Target, a protein-tyrosine phosphatase from Tremellomycetes, or possibly one domain of it: MTTLQPALQPSSVKALSPPPVLVPPINFALVAPGVYRSGHPNRRNFSFLARLGLKAVVYVENADEYRRDGADFVQQHGLALYRFDLSDEEALFSPSGRKKLFEALSVLLDTRNHPLLVHDDTGKAAVTLVCALMRCFQRWALAAVYAEGDMFAGAGGSEGGGVGNAGREFIAMFDPARVELDPAHTPSWIVVG

Starting design, a 63-residue minibinder: SDDILSAIKFLASQLLQLYELAESGNFDDSFEKIRENRKKKMKKLFPDFAPEIDDIFKELRKR

The site on the target takes in the P20–F28 loop, the A29–V31 strand, a helix bearing F48, R51 and L52, the R139–A141 loop, and the helix from A143 to F152. Every structure and effect on binding here is computed, not measured. The starting design has no reliable placement on the target. All mutations are in the binder.

## Mutant 1

What does F10H+K41A do, making a ring in helix 1 more polar and trimming a lysine in helix 2?

Result: A predicted loss. Neither design docks convincingly, so contacts cannot explain it, and the start remains the best design so far.

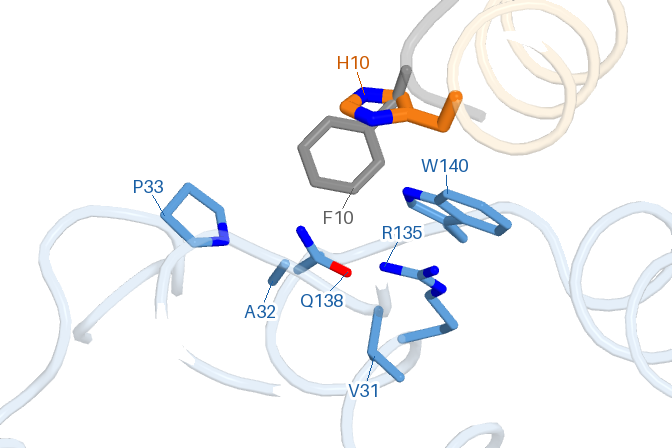
F10H near target V31, R135 and W140, with the old side chain gray, the new one orange and target residues blue. Here and below, any dashes link polar atoms that lie close in one sampled model; a bond that most other predictions lack is treated as absent in the text.

## Mutant 2

How does F10M+F31Q+R38L fare, removing an aromatic ring from each helix and a charge from helix 2?

Result: It scores below the start. Its position on the target is too uncertain to suggest why.

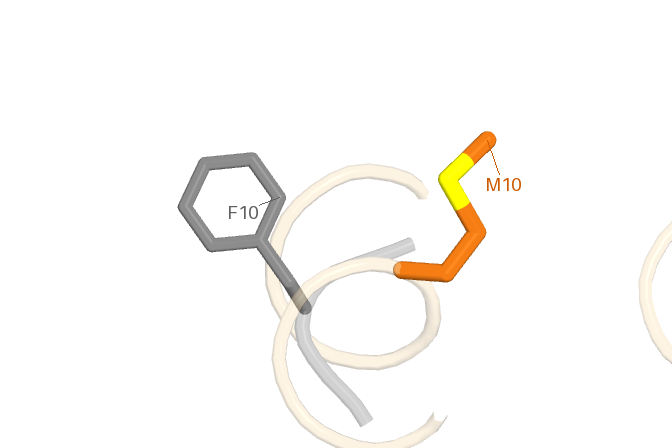
F10M, with the old binder overlaid on the new pose and no target residue near enough to draw.

## Mutant 3

What follows from Q17I+N26L+R38F, which turns polar residues hydrophobic in both helices and the loop between them?

Result: The mutant is less likely to bind, by the model. The added nonpolar surface yields no dependable interface, and the start is kept.

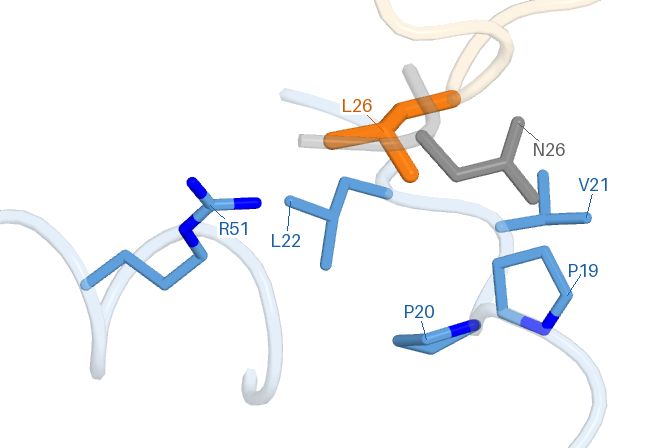
N26L beside target P20, V21, L22 and R51.

## Mutant 4

In helix 2, what happens with F31M+M42N, trading a ring for a flexible chain and a methionine for a small amide?

Result: The predicted effect is negative against the start. No trustworthy contacts are available to account for it.

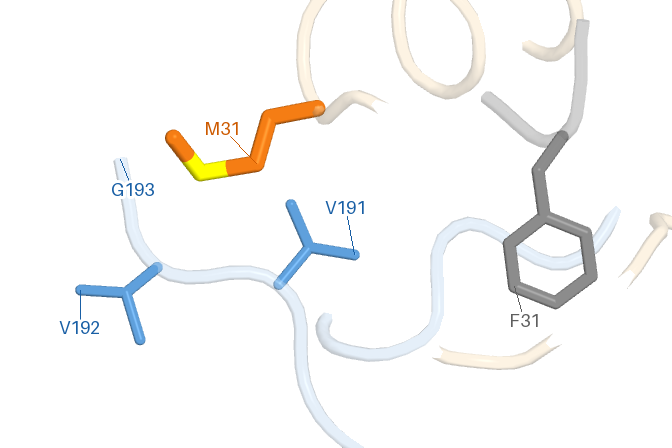
F31M near target V191, V192 and G193, with the old binder overlaid on the new pose.

## Mutant 5

Within helix 1, how does A7G+L21F compare, removing a methyl group and adding a ring?

Result: It is a poorer predicted binder than the start. Glycine tends to loosen helices, but with the pose unresolved that is only a possible cause.

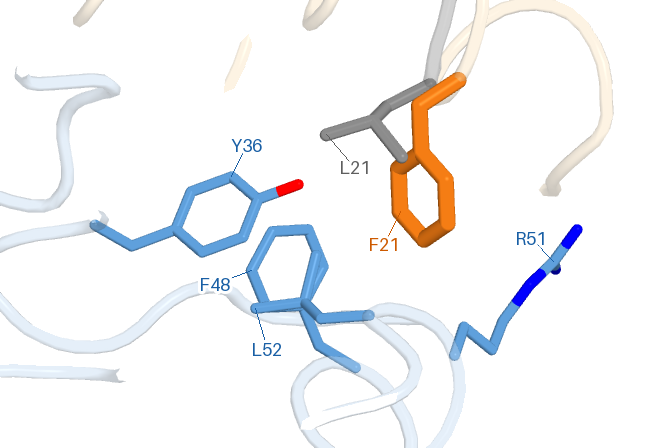
L21F near target Y36, F48, R51 and L52.

## Mutant 6

What about A7L+F10R+L45F, which adds bulk to both helices and a positive charge to helix 1?

Result: A predicted loss relative to the start. The binder still has no settled place, leaving the reason open.

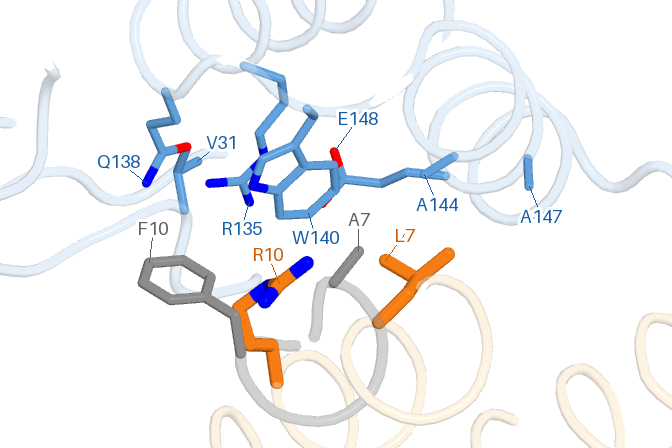
F10R and A7L near target R135, W140, A144 and E148.

## Mutant 7

S24E+F31Y+R38L puts an acid at the end of helix 1, and adds a hydroxyl and removes a positive charge in helix 2. What is the effect?

Result: The mutant scores below the start. The docking is too doubtful to tie this to charge or to shape.

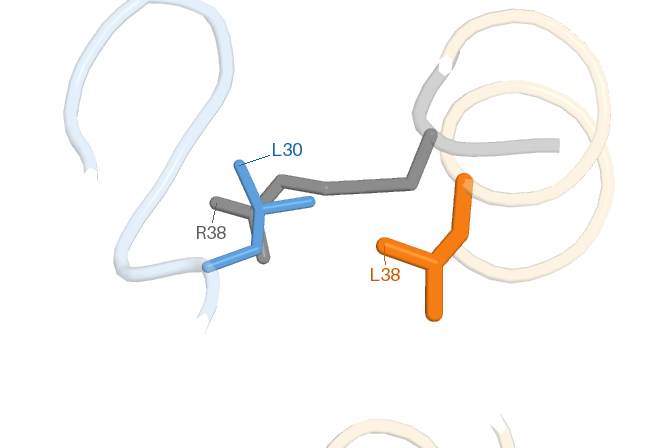
R38L near target L30, with the old binder overlaid on the new pose.

## Mutant 8

How does F10V+R38L+K41M do, shrinking a helix 1 side chain and making two basic helix 2 residues hydrophobic?

Result: By the model, it is less likely to bind than the start. Again there is no credible interface to interpret.

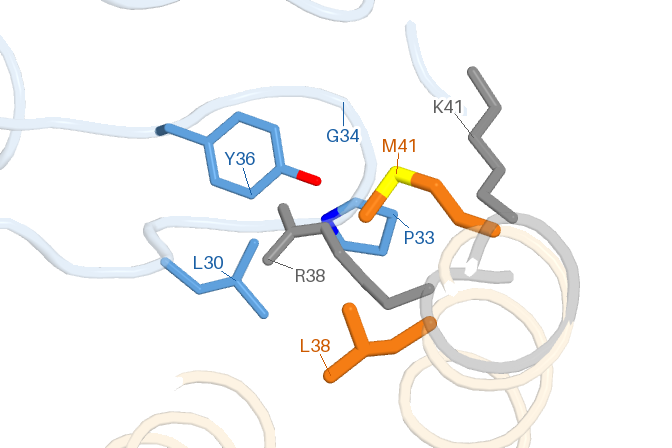
K41M and R38L near target L30, P33 and Y36, with the old binder overlaid on the new pose.

## Mutant 9

What comes of S24N+K41T+L45F, with an amide ending helix 1, and a short branched residue and a ring in helix 2?

Result: The predicted effect is negative, so the start stays. The placement remains ambiguous and offers no explanation.

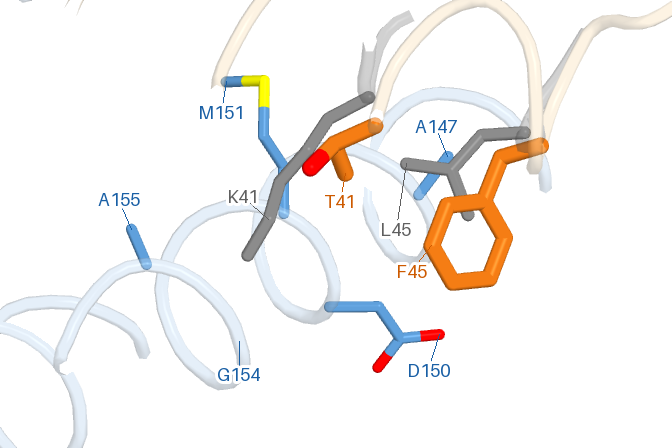
K41T and L45F near target A147, D150 and M151.

## Mutant 10

Where does F31L+R38M land, giving helix 2 two aliphatic side chains?

Result: Below the start in predicted binding. Without a firm pose, the drop cannot be traced to any contact.

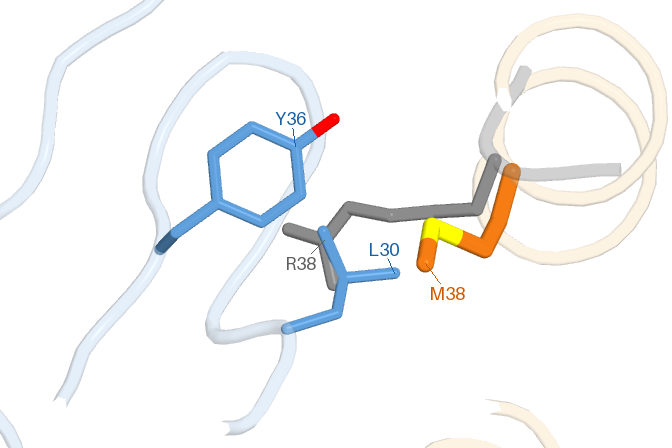
R38M near target L30 and Y36, with the old binder overlaid on the new pose.

## Mutant 11

G25W+K41I+F46V enlarges the central loop's glycine and puts branched residues in and just after helix 2. How does it compare?

Result: It is a poorer predicted binder than the start. Replacing glycine may strain the turn, though the uncertain structure cannot confirm this.

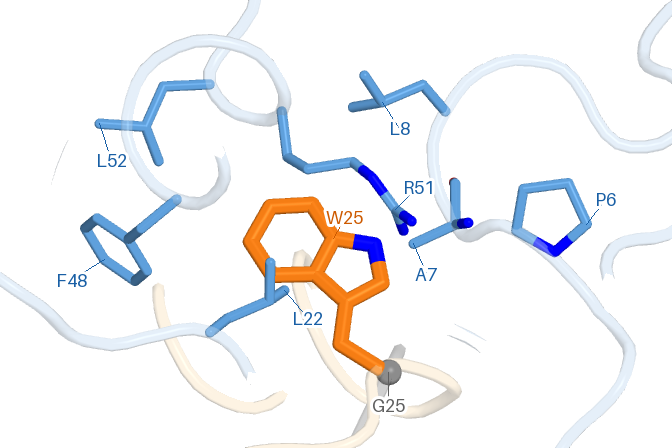
G25W near target L22, F48, R51 and L52.

## Mutant 12

What does Q14V+F27A do, removing an amide from helix 1 and a ring from the central loop?

Result: A predicted loss, with no believable contacts to explain it. The start is still the best design so far.

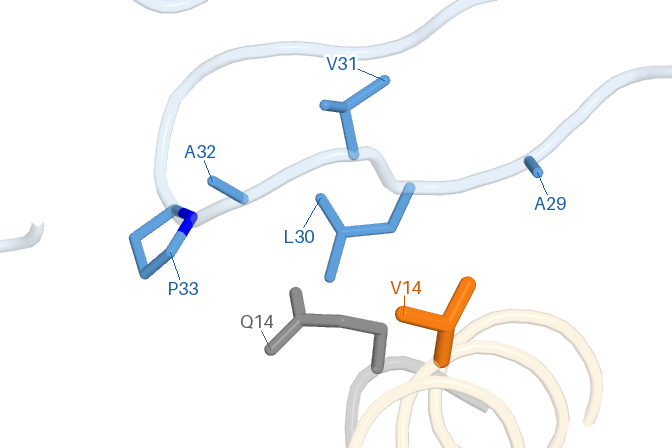
Q14V beside target A29, L30, V31 and A32.

## Mutant 13

What happens with D2V+F10I+L21M, which removes an acid near the N-terminus and reshapes two hydrophobic residues in helix 1?

Result: A large predicted gain over the start. All three mutations are carried forward.

The binder now has a well-defined pose. Its V2 forms backbone-to-backbone hydrogen bonds with target R139 and A141 and rests against W140. Binder I10 also meets W140, while M21, at the far end of the helix, contacts target F48.

Valine suits an extended backbone, and both it and isoleucine offer nonpolar surfaces to a tryptophan ring. Flexible methionine can mold itself to a phenylalanine. Together they plausibly anchor both ends of helix 1, but none can be credited alone. Histidine, methionine, arginine and valine at position 10 all appeared in losing mutants, each with different companions, so isoleucine is not shown to be uniquely suitable.

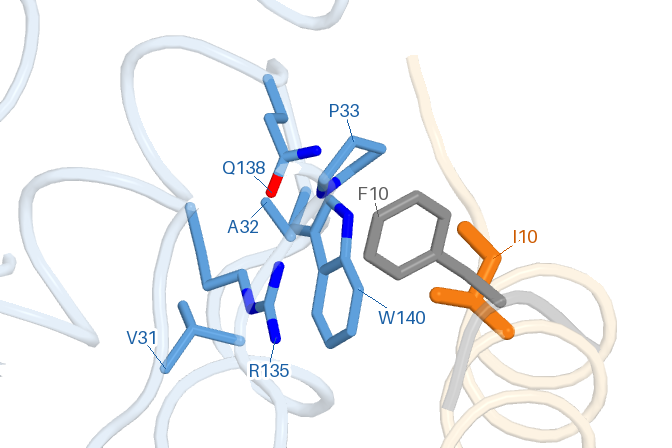
F10I near target V31, R135, Q138 and W140.

## Mutant 14

How does S24W+S30L+R38I fare, placing hydrophobic residues at the end of helix 1 and in helix 2?

Result: It scores far below mutant 13, which remains the best design so far.

Binder S24 had hydrogen-bonded to target R51 through both backbone and side chain. R38 had bonded to the target's F28 backbone while lying along M151 and F152. Now the pose shifts: W24 touches target Q9 and P20 and bonds to the L22 backbone, and I38 meets L8. Binder L30 reaches target L16, whereas S30 had only grazed V23 and P24.

Binder M21 picks up target Y36, but binder L18, N26 and F27 lose their contacts with target L30, L22 and F48, respectively. The new hydrophobic contacts apparently cannot replace an arrangement held in register by hydrogen bonds.

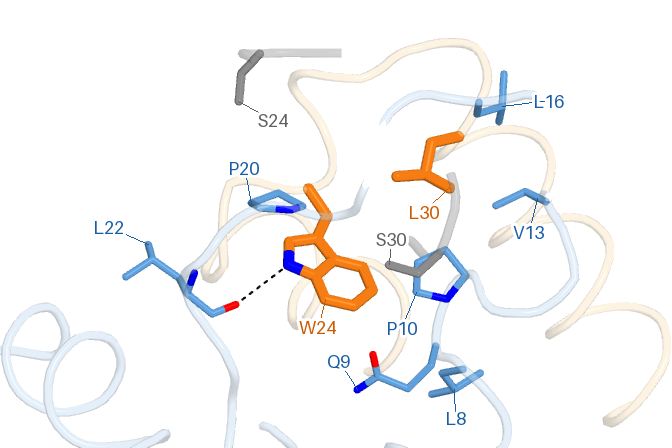
S24W and S30L near target Q9, L16, P20 and L22, with the old binder overlaid on the new pose.

## Mutant 15

What follows from Q14N+L45V, which shortens one side chain in each helix?

Result: The mutant is more likely to bind than mutant 13, by the model, and both mutations are kept.

Binder Q14 touched target L30 and V31 and hydrogen-bonded to the V31 backbone. N14 bonds to the backbone of both, while still touching L30. The shorter amide seems well matched to this strand's exposed backbone, which the valine in mutant 12 could not have bonded through its side chain.

Binder V45 retains leucine's contacts with target D150 and M151 and adds A147, perhaps because a compact residue sits closer to that helix. The gain comes despite binder L18 losing target L30 and binder K41 losing its bond to the M151 backbone. Either mutation, or both, could be responsible.

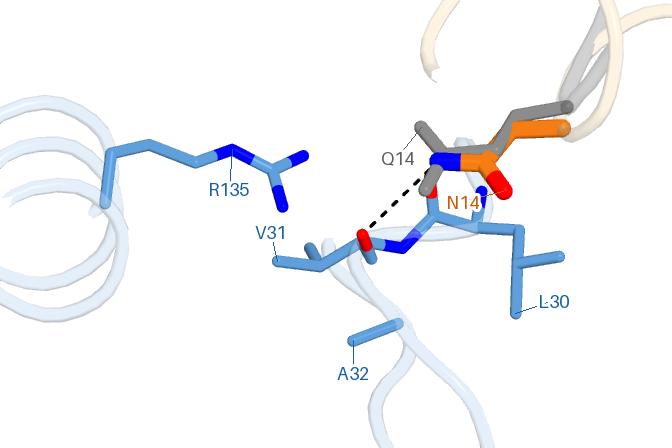
Q14N beside target L30, V31, A32 and R135.

## Mutant 16

What is the effect of S24Q+R38Y, a longer polar residue ending helix 1 and an aromatic one in helix 2?

Result: A predicted loss against mutant 15, so neither mutation is kept.

Binder Q24 retains the backbone bond to target R51 but lacks serine's side-chain bond. Y38 still touches target F152, yet gives up arginine's M151 contact and its bond to the F28 backbone. Binder K41 also loses its bond to the target's A153 backbone. Arginine probably fits because it combines a long nonpolar stem with a hydrogen-bonding tip, a reach that a rigid ring does not reproduce here.

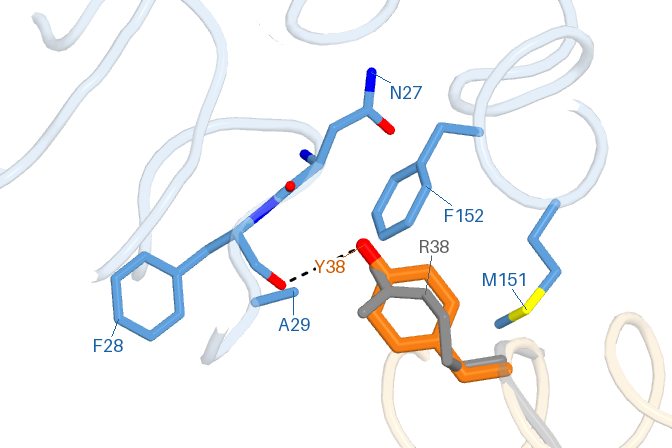
R38Y near target F28, M151 and F152.

## Mutant 17

How does F31Y+I34F compare, adding a hydroxyl and a ring on neighboring turns of helix 2?

Result: It is a poorer predicted binder than mutant 15, and both mutations are dropped.

Binder F31 lay against target P24 and F48, whereas Y31 keeps only P24. Binder I34 also touched P24, but F34 merely brushes target F28. The larger residues seem to fit this nonpolar patch less closely, although their effects are not separated.

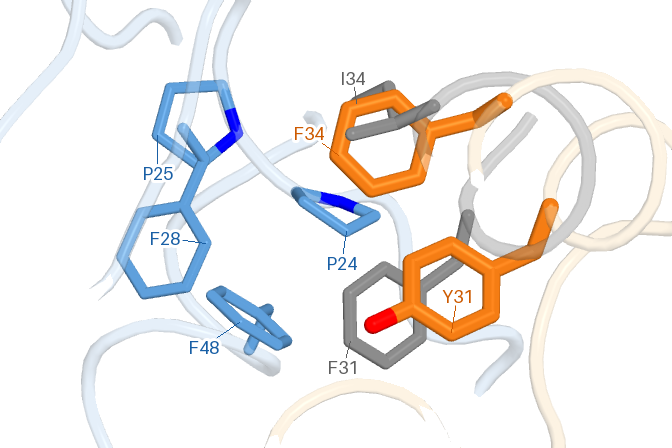
F31Y and I34F near target P24, P25, F28 and F48.

## What the target wants

The best design overall is mutant 15, carrying D2V+F10I+Q14N+L21M+L45V. It is a far better predicted binder than the start, with a confidently modelled interface.

Final sequence: SVDILSAIKILASNLLQLYEMAESGNFDDSFEKIRENRKKKMKKVFPDFAPEIDDIFKELRKR

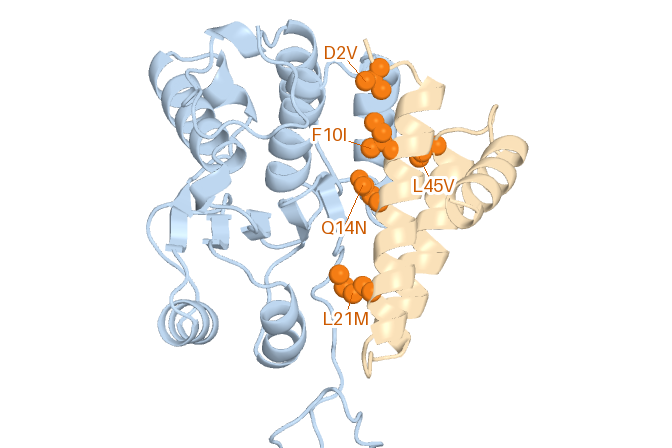
The final complex, with the target pale blue, the binder pale orange and side chains that differ from the start as orange spheres.

The predictions favor nonpolar residues over several target patches. Binder V2, A7, I10 and L11 gather around target W140. Binder M21, F27 and F31 cover target F48, with F31 and I34 against P24. Binder M42, a compact V45 and F46 line the target helix around A144, A147 and M151.

They also favor polar groups of the right length: a short amide at binder position 14 for the target's L30–V31 backbone, serine at 24 for R51, and arginine at 38 for the F28 backbone. Binder K41 reaches the A153 backbone. Main-chain pairing completes the interface, joining binder V2 to target R139 and A141, and binder N26 and D28 to target L22.

The predictions argue against bulky replacements at binder positions 24 and 38 together, against enlarging 31 and 34 together, and against adding hydrophobic surface at the cost of these hydrogen bonds. Because every mutant combined mutations, these preferences are firmer for the combinations than for any single residue.